Variants of a minibinder against the acetate operon repressor

The target was the acetate operon repressor.

Target sequence: MQNVLNTLRVLEELATRQPVGVAELARAMELPKSTVQRALGTLRTAGWIRQTGTPPTRWTLTTKALLVGRQATGELGLRDVAVPVMEELRRAVDETVHLAVPEGDRVVLVERLETAQPVRIVLPLGQHLSGHASANGKAILAARSPEAVDRYVADGLTRFTEATIDDPDALRAELAATHARGYALNEGEWRTDVAAVAAAILGPDGTPVASMSVNLPASRCDRKRLDDLGVHVRAAAREISAALGYEEPRTA

Starting binder sequence: MSEEEREIERLARELRRAFRRKDRIIAEARRDPSKRSEAYRFLFEVYRVFAKLRRYYDRRGSDEEFEELKRDFLEVAWGVYDLSKRR

In silico complex, binder last:
Amino acid sequence: MQNVLNTLRVLEELATRQPVGVAELARAMELPKSTVQRALGTLRTAGWIRQTGTPPTRWTLTTKALLVGRQATGELGLRDVAVPVMEELRRAVDETVHLAVPEGDRVVLVERLETAQPVRIVLPLGQHLSGHASANGKAILAARSPEAVDRYVADGLTRFTEATIDDPDALRAELAATHARGYALNEGEWRTDVAAVAAAILGPDGTPVASMSVNLPASRCDRKRLDDLGVHVRAAAREISAALGYEEPRTA
Amino acid sequence: MSEEEREIERLARELRRAFRRKDRIIAEARRDPSKRSEAYRFLFEVYRVFAKLRRYYDRRGSDEEFEELKRDFLEVAWGVYDLSKRR
């Protein structure tokens, strides 16, 4: 136990002092040189550190520290932060909650927490959804730059239903409204029997890294319900964004 | 008054002038679908000004005057959303 803790502490101290030798580490840590030498041997064998090429012997980190640290961030960090918040949201609204990430001009579903209700909207993981005809897609577009929206519109707006927004001016207006409201609305724009609300999850630089949606049958969704669900999904998305390091503007 | 405060006041005046038209524009588009394009463009016009103003308030924090302008903008946004739904 103590030897394992000392070895981890040597790694941490080495990281701040590198390139560094055994004598300097032992003095800084108030440990015997033999203790520090064993720890360095263990760290070297495990591939965490390497010697410099010139005497006297000094030690530096390898790239293993970067690779391990990268696992503490990225896709795993998003899901780990998002899932507990999605669970609370699902309990609060009792509809299926989906998590999506951007992929090109579309979004892809990567996580889902289902309502227990027998009649429900449940979308397959890995399904791609439209950028302009899904709540998840519109939430992400609304958080992107005007230039990105212009590129999306230039490729044409596929019509999926009579409710799909396929007029560029109408889409730009709806995305502006989405940005100001903090959540996107969808009433039958992709499938006539589906209603949804979604909000963007922002990374530390304010770019959208994901979106979270509540999807339900249109038959149990009126305007008041839609607005209520939107407020809930916005709050949940803000919570996840904050946990990812995004700082809300003072006006939020 | 600083240059920033002057710019904030100019943007706020521009929004207030535009918002005097909001009820008419929405009501006309409700009655006559051929007027919907004007309502969409109106929302985008006021959004561009609102977004510029909001960037200043993101740094300084909100006040009652900005919150009133924000309420007016959101009223337009909901009115336009209602127009975009199939009837």
């Amino acid at each position: 136990m103590q030897n394992v803790l000392n070895t981890l502490r040597v790694l941490e101290e080495l990281a701040t002092r590198q390139p560094v030798g055994v004598a300097e580490l032992a003095r800084a840590m108030e440990l015997p040189k033999s203790t520090v030498q064993r720890a360095l041997g263990t760290l070297r064998t495990a591939g965490w550190i390497r010697q410099t090429g010139t005497p006297p012997t000094r030690w530096t980190l390898t790239t293993k520290a970067l690779l391990v640290g990268r696992q503490a961030t990225g896709e795993l960090g998003l899901r780990d932060v998002a899932v507990p918040v999605m669970e609370e949201l699902r309990r609060a609204v009792d509809e299926t909650v989906h998590l999506a990430v951007p992929e090109g001009d579309r979004v892809v579903l990567v996580e889902r927490l289902e309502t227990a209700q027998p009649v429900r909207i449940v979308l397959p993981l890995g399904q791609h959804l439209s950028g302009h005809a899904s709540a998840n897609g519109k939430a992400i577009l609304a958080a992107r730059s005007p230039e990105a929206v212009d590129r999306y519109v230039a490729d044409g707006l596929t019509r999926f239903t009579e409710a799909t927004i396929d007029d560029p001016d109408a889409l730009r207006a709806e995305l502006a409204a989405t940005h100001a409201r903090g959540y996107a609305l969808n009433e039958g724009e992709w499938r006539t029997d589906v209603a949804a609300v979604a909000a963007a999850i922002l990374g530390p630089d304010g770019t959208p890294v994901a979106s979270m949606s509540v999807n339900l049958p249109a038959s149990r969704c009126d305007r008041k319900r839609l607005d209520d669900l939107g407020v809930h999904v916005r709050a949940a998305a803000r919570e996840i964004s904050a946990a990812l390091g995004y700082e809300e503007p003072r006006t939020a | 008054m600083s240059e920033e405060e002057r710019e904030i006041e100019r943007l706020a005046r521009e929004l207030r002038r535009a918002f005097r038209r909001k009820d008419r524009i929405i009501a006309e588009a409700r009655r006559d679908p051929s007027k919907r394009s004007e309502a969409y463009r109106f929302l985008f016009e006021v959004y561009r000004v609102f977004a510029k103003l909001r960037r200043y308030y993101d740094r300084r924090g909100s006040d009652e005057e900005f919150e009133e302008l924000k309420r007016d903008f959101l009223e337009v946004a909901w009115g336009v959303y209602d127009l975009s739904k199939r009837r």

All structures and binding effects described here are computed predictions and would need to be confirmed by experiment.

The first mutant, Leu43→Phe, scored below the starting design. Leu43, on the binder's second helix, had rested against target Ala173. The mutant could not be placed reliably on the target, so it is only an inference that the ring was too bulky for this spot.

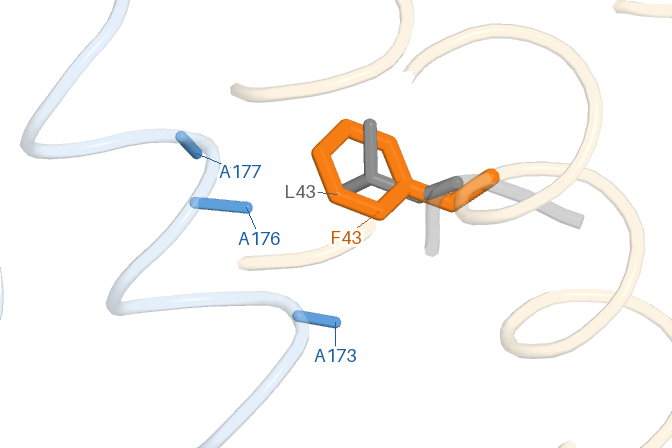
Leu43→Phe near target Ala173, Ala176 and Ala177, with the old side chain gray, the new one orange and target residues blue. Dashes in these pictures mark polar contacts in a single prediction; some don't hold up in repeat predictions, and the text doesn't count them.

Ala77→Tyr, on the third helix, scored far below the start. The alanine had sat against target Ala177, and the model gave no dependable arrangement for the mutant. Two facing alanines let helices approach closely, which probably left no room for a tyrosine.

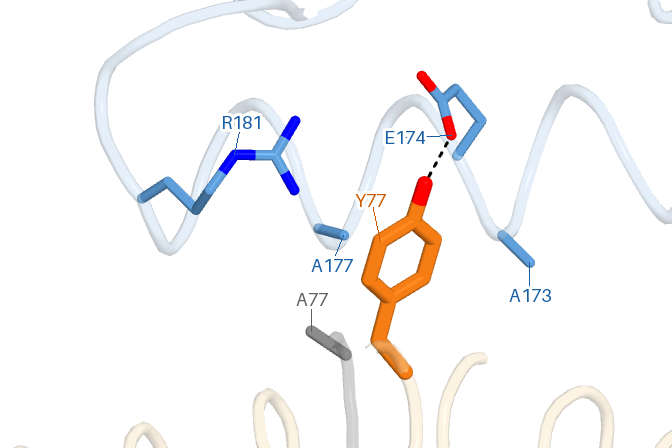
Ala77→Tyr with target Ala173, Glu174, Ala177 and Arg181.

With Trp78→Lys, one position along, the design scored far below the start. The tryptophan had lain across target Arg181, Leu185, Arg223 and Asp227, while the lysine mutant's placement was uncertain. The swap likely gave up a broad packing surface and brought positive charge toward two arginines.

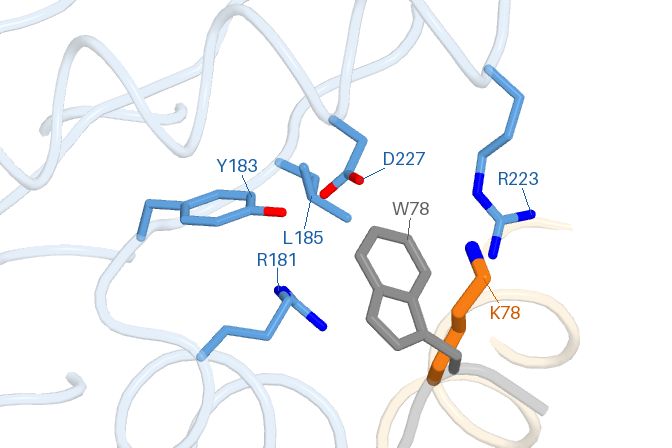
Trp78→Lys laid onto the earlier design's pose, with target Arg181, Tyr183, Leu185, Arg223 and Asp227.

The Lys85→Met mutant scored far below the start. Near the end of the third helix, Lys85 had leaned on target Glu187 and formed a salt bridge with it. Methionine has a similar reach but no charge, so the lost ion pair was a plausible cause, though no trustworthy complex emerged to check this.

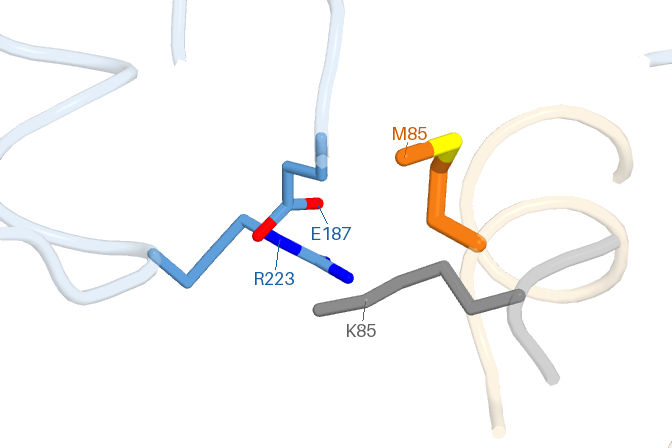
Lys85→Met beside target Glu187 and Arg223.

Tyr81→Phe scored far below the start. This third-helix tyrosine had contacted target Glu174 and Leu185 and made a hydrogen bond to Glu187. The mutant had no reliable binding mode. Since phenylalanine lacks only the hydroxyl, that group seemed important among these acidic residues.

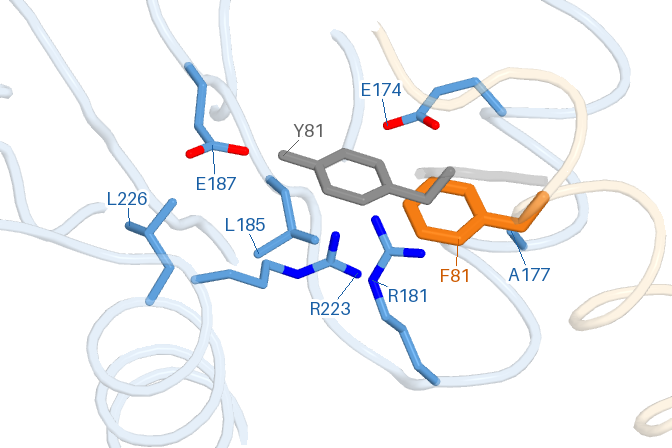
Tyr81→Phe among target residues including Glu174, Leu185, Glu187 and Arg223.

Tyr81→His, at the same position, scored below the start, and its position on the target was also unresolved. Histidine is polar but shorter than tyrosine. Its milder loss compared with phenylalanine suggested that hydrogen bonding mattered here, and that tyrosine's length did too.

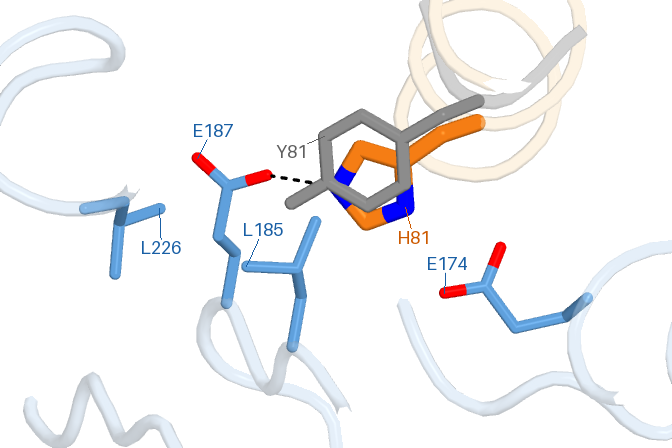
Tyr81→His with target Glu174, Leu185, Glu187 and Leu226.

On the second helix, Arg41→Tyr scored below the start. The arginine had formed a salt bridge with target Asp169, which a neutral ring cannot replace. That may explain the drop, although the mutant's own contacts were too uncertain to read.

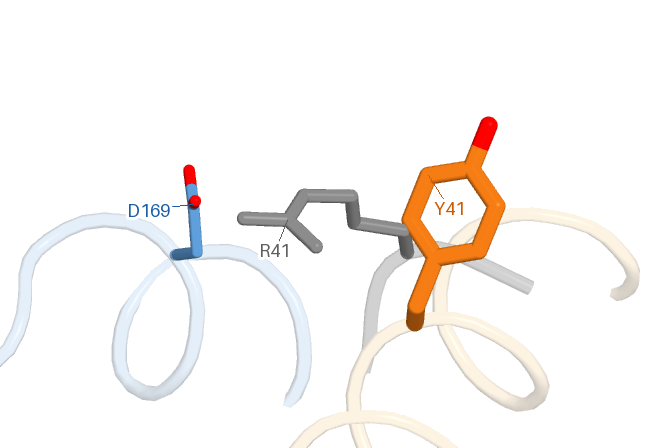
Arg41→Tyr next to target Asp169.

Phe44→Ile scored far above the start and became the best design so far. On the second helix, Phe44 had lain against target Arg172, whereas the isoleucine met Ala173, and the binder shifted. Binder Tyr40 gained contact with target Ala173, binder Tyr47 reached target Ala180, and binder Arg54 hydrogen-bonded to the backbone of that same alanine. In exchange, binder Asp58 left target Pro249, binder Ala77 eased away from target Ala177, and binder Tyr81 lost its hydrogen bond to target Glu187. The smaller side chain probably let the second helix settle better along the target's alanine-rich helix.

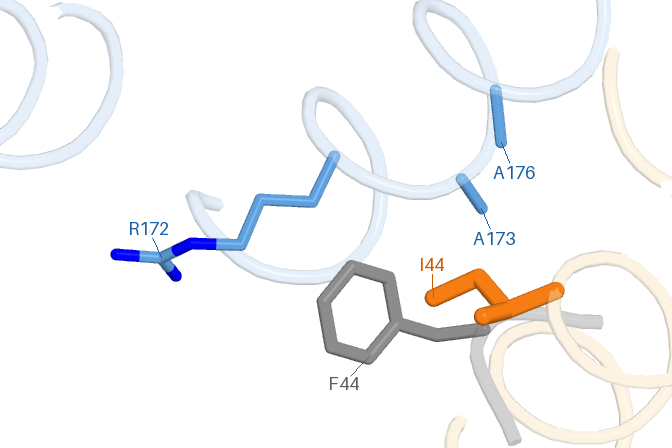
Phe44→Ile with target Arg172, Ala173 and Ala176.

Added to the Ile44 design, Arg55→Glu scored above it and was carried forward. Arg55, late in the second helix, had touched target Thr251. The glutamate formed a salt bridge with target Arg238, although it also lay near the like-charged Glu248. Binder Arg54 gained a hydrogen bond to the backbone of target His179, and binder Tyr56 lost contact with target Thr251. The new polar interactions apparently outweighed the repulsion.

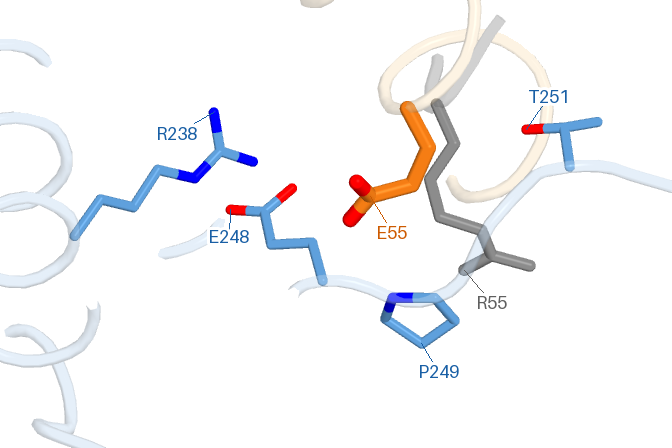
Arg55→Glu with target Arg238, Glu248, Pro249 and Thr251.

Leu74→Val scored below the best design so far, which now held Ile44 and Glu55. From the third helix, the leucine had pressed against target Arg181, but valine only grazed Asp227. Nearby contacts were reshuffled: binder Tyr47 gained a hydrogen bond to target His179, while binder Ala51 came off target Ala180. Valine was probably too short, and its branching also suits helices less well.

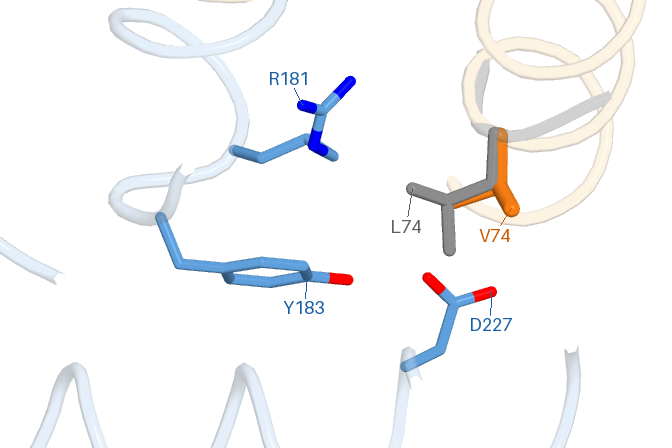
Leu74→Val near target Arg181, Tyr183 and Asp227.

The Ala77→Gly mutant scored far below the best design so far. By now the alanine made only light contact with target Ala177 and Arg181, and glycine just brushed Glu174. Despite a few gains elsewhere, binder Trp78 lost its contact with target Glu187 and its hydrogen bond to Asp227. Glycine may have loosened the third helix. Taken with the tyrosine result, this suggested a need for a residue both small and helix-forming.

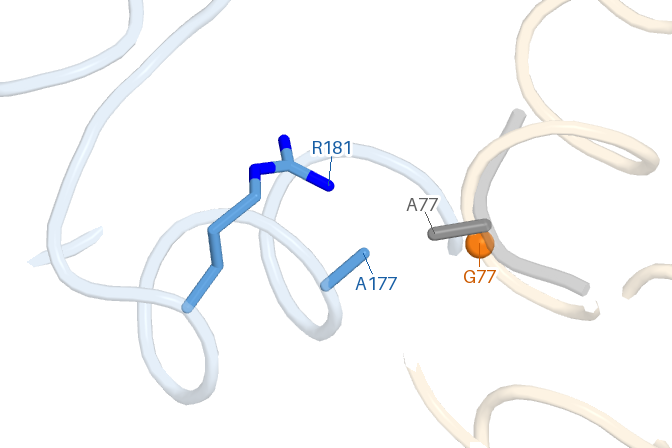
Ala77→Gly opposite target Ala177 and Arg181.

At the end of the second helix, Arg59→Leu scored below the best design so far. A glancing contact with target Thr251 gave way to an equally faint one with Arg250, while binder Tyr81 and Lys85 gained contacts with target Leu185 and Glu187, respectively. These changes did not explain the drop.

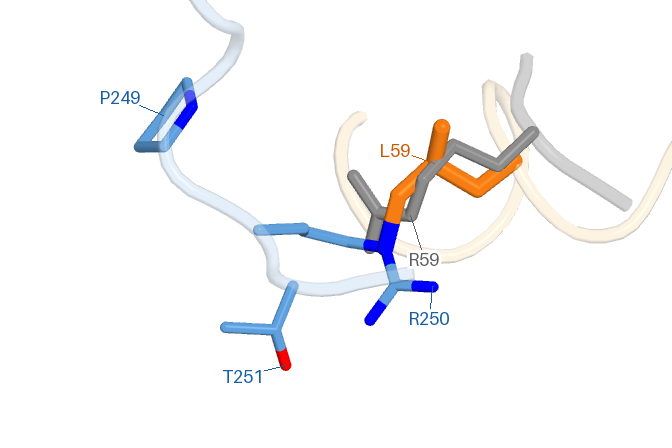
Arg59→Leu beside target Pro249, Arg250 and Thr251.

Glu4→Asp, on the first helix, scored below the best design so far. The glutamate had only skimmed target Thr251, and the shorter aspartate kept no consistent contact. Binder Tyr81 and Lys85 gained packing, but binder Arg54, Asp58 and Trp78 lost polar links to target His179, Arg238 and Asp227, respectively. How so peripheral a swap would cause this was unclear.

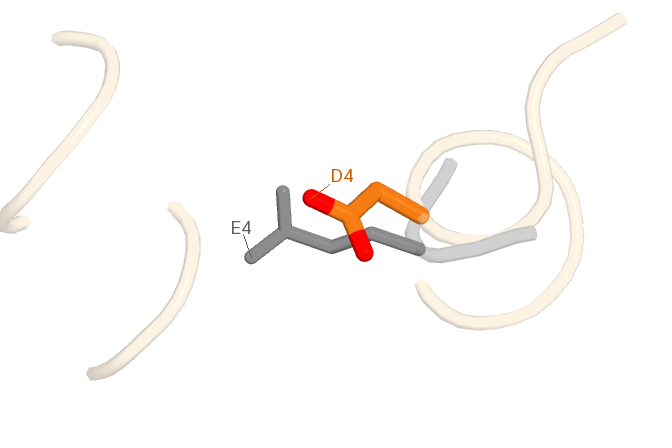
Glu4→Asp with the old binder laid onto the new pose and no target residue close enough to draw.

With Tyr47→Ser, the mutant scored far above the best design so far and took its place. In the middle of the second helix, the tyrosine had covered target Ala176, His179 and Ala180. Serine kept the Ala176 contact and hydrogen-bonded to the backbone of target Ala177. Binder Arg54 moved from target Arg181 and the like-charged Arg238 to lie against Arg234, binder Tyr56 regained target Thr251, and binder Asp58 came near the like-charged target Glu248. As at position 44, removing a ring plausibly improved the fit between the helices, here with a backbone hydrogen bond added.

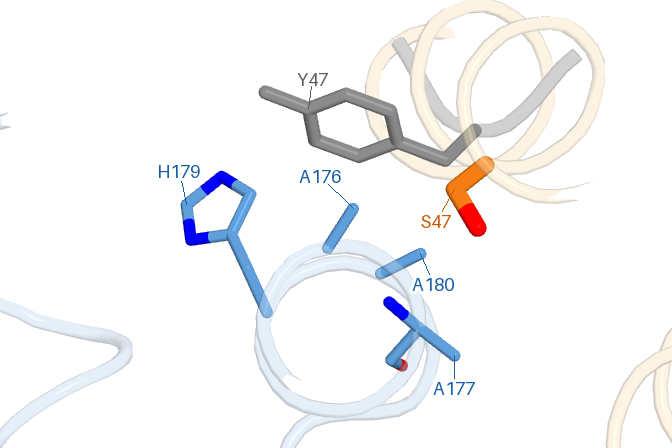
Tyr47→Ser with target Ala176, Ala177, His179 and Ala180.

Phe73→Ile scored about level with the best design so far and was not kept. The third-helix phenylalanine had rested on target Ala177 and Ala180, whereas isoleucine scarcely reached Ala180. Binder Ile44 gained contacts with target Arg172 and Ala176, and binder Glu4 hydrogen-bonded to target Thr251 as binder Tyr56 left it. The gains and losses may have cancelled.

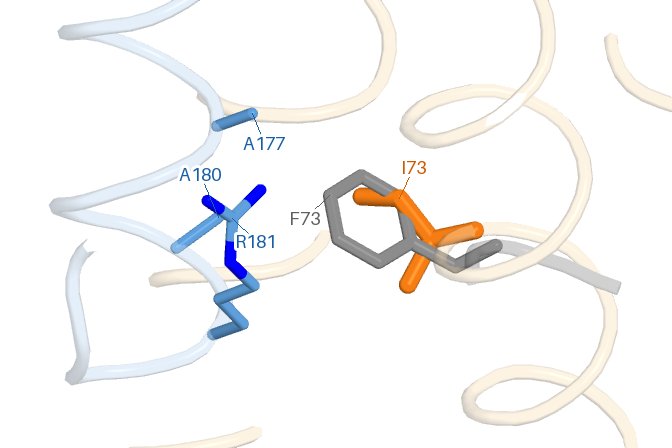
Phe73→Ile near target Ala177, Ala180 and Arg181.

The best design overall was Phe44→Ile/Tyr47→Ser/Arg55→Glu, which scored far above the start and had a confidently predicted interface.

Final binder sequence: MSEEEREIERLARELRRAFRRKDRIIAEARRDPSKRSEAYRFLIEVSRVFAKLREYYDRRGSDEEFEELKRDFLEVAWGVYDLSKRR

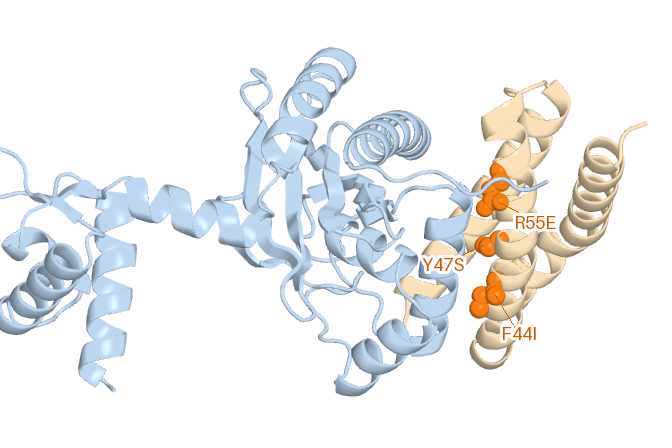
The whole final complex, with the target pale blue, the binder pale orange and the side chains that differ from the start as orange spheres.

The predictions favored a binder that laid two helices closely along target Ala170, Ala173, Ala176, Ala177 and Ala180. Binder Tyr40, Phe50 and Phe73 contributed rings to this contact, and isoleucine was tolerated at 73. Several other positions facing the alanines did better without a ring: leucine at 43, isoleucine at 44, serine at 47 and alanine at 77. Beside that strip, the predictions preferred larger binder residues, with Leu74 reaching target Arg181, Trp78 spreading over target Leu185, Arg223 and Asp227, and Tyr81 hydrogen-bonding to target Glu189 and the backbone of Glu187.

Around the edges, the predictions favored complementary charge and hydrogen bonds. Binder Lys85 paired with target Glu187, binder Asp82 with target Arg223, and binder Asp58 with target Arg234 and Arg238, while binder Arg54 held the target backbone at His179 and Ala180. Glutamate was preferred to arginine at binder position 55, although in the final model it touched target Thr251 and no longer bridged to Arg238. Binder Glu4, Arg41 and Arg59 each did better than the one alternative tried. On these predictions, the things to avoid are aromatic bulk at 43, 44, 47 or 77, glycine at 77, valine at 74, and loss of the ring at 78, the hydroxyl at 81 or the positive charge at 85.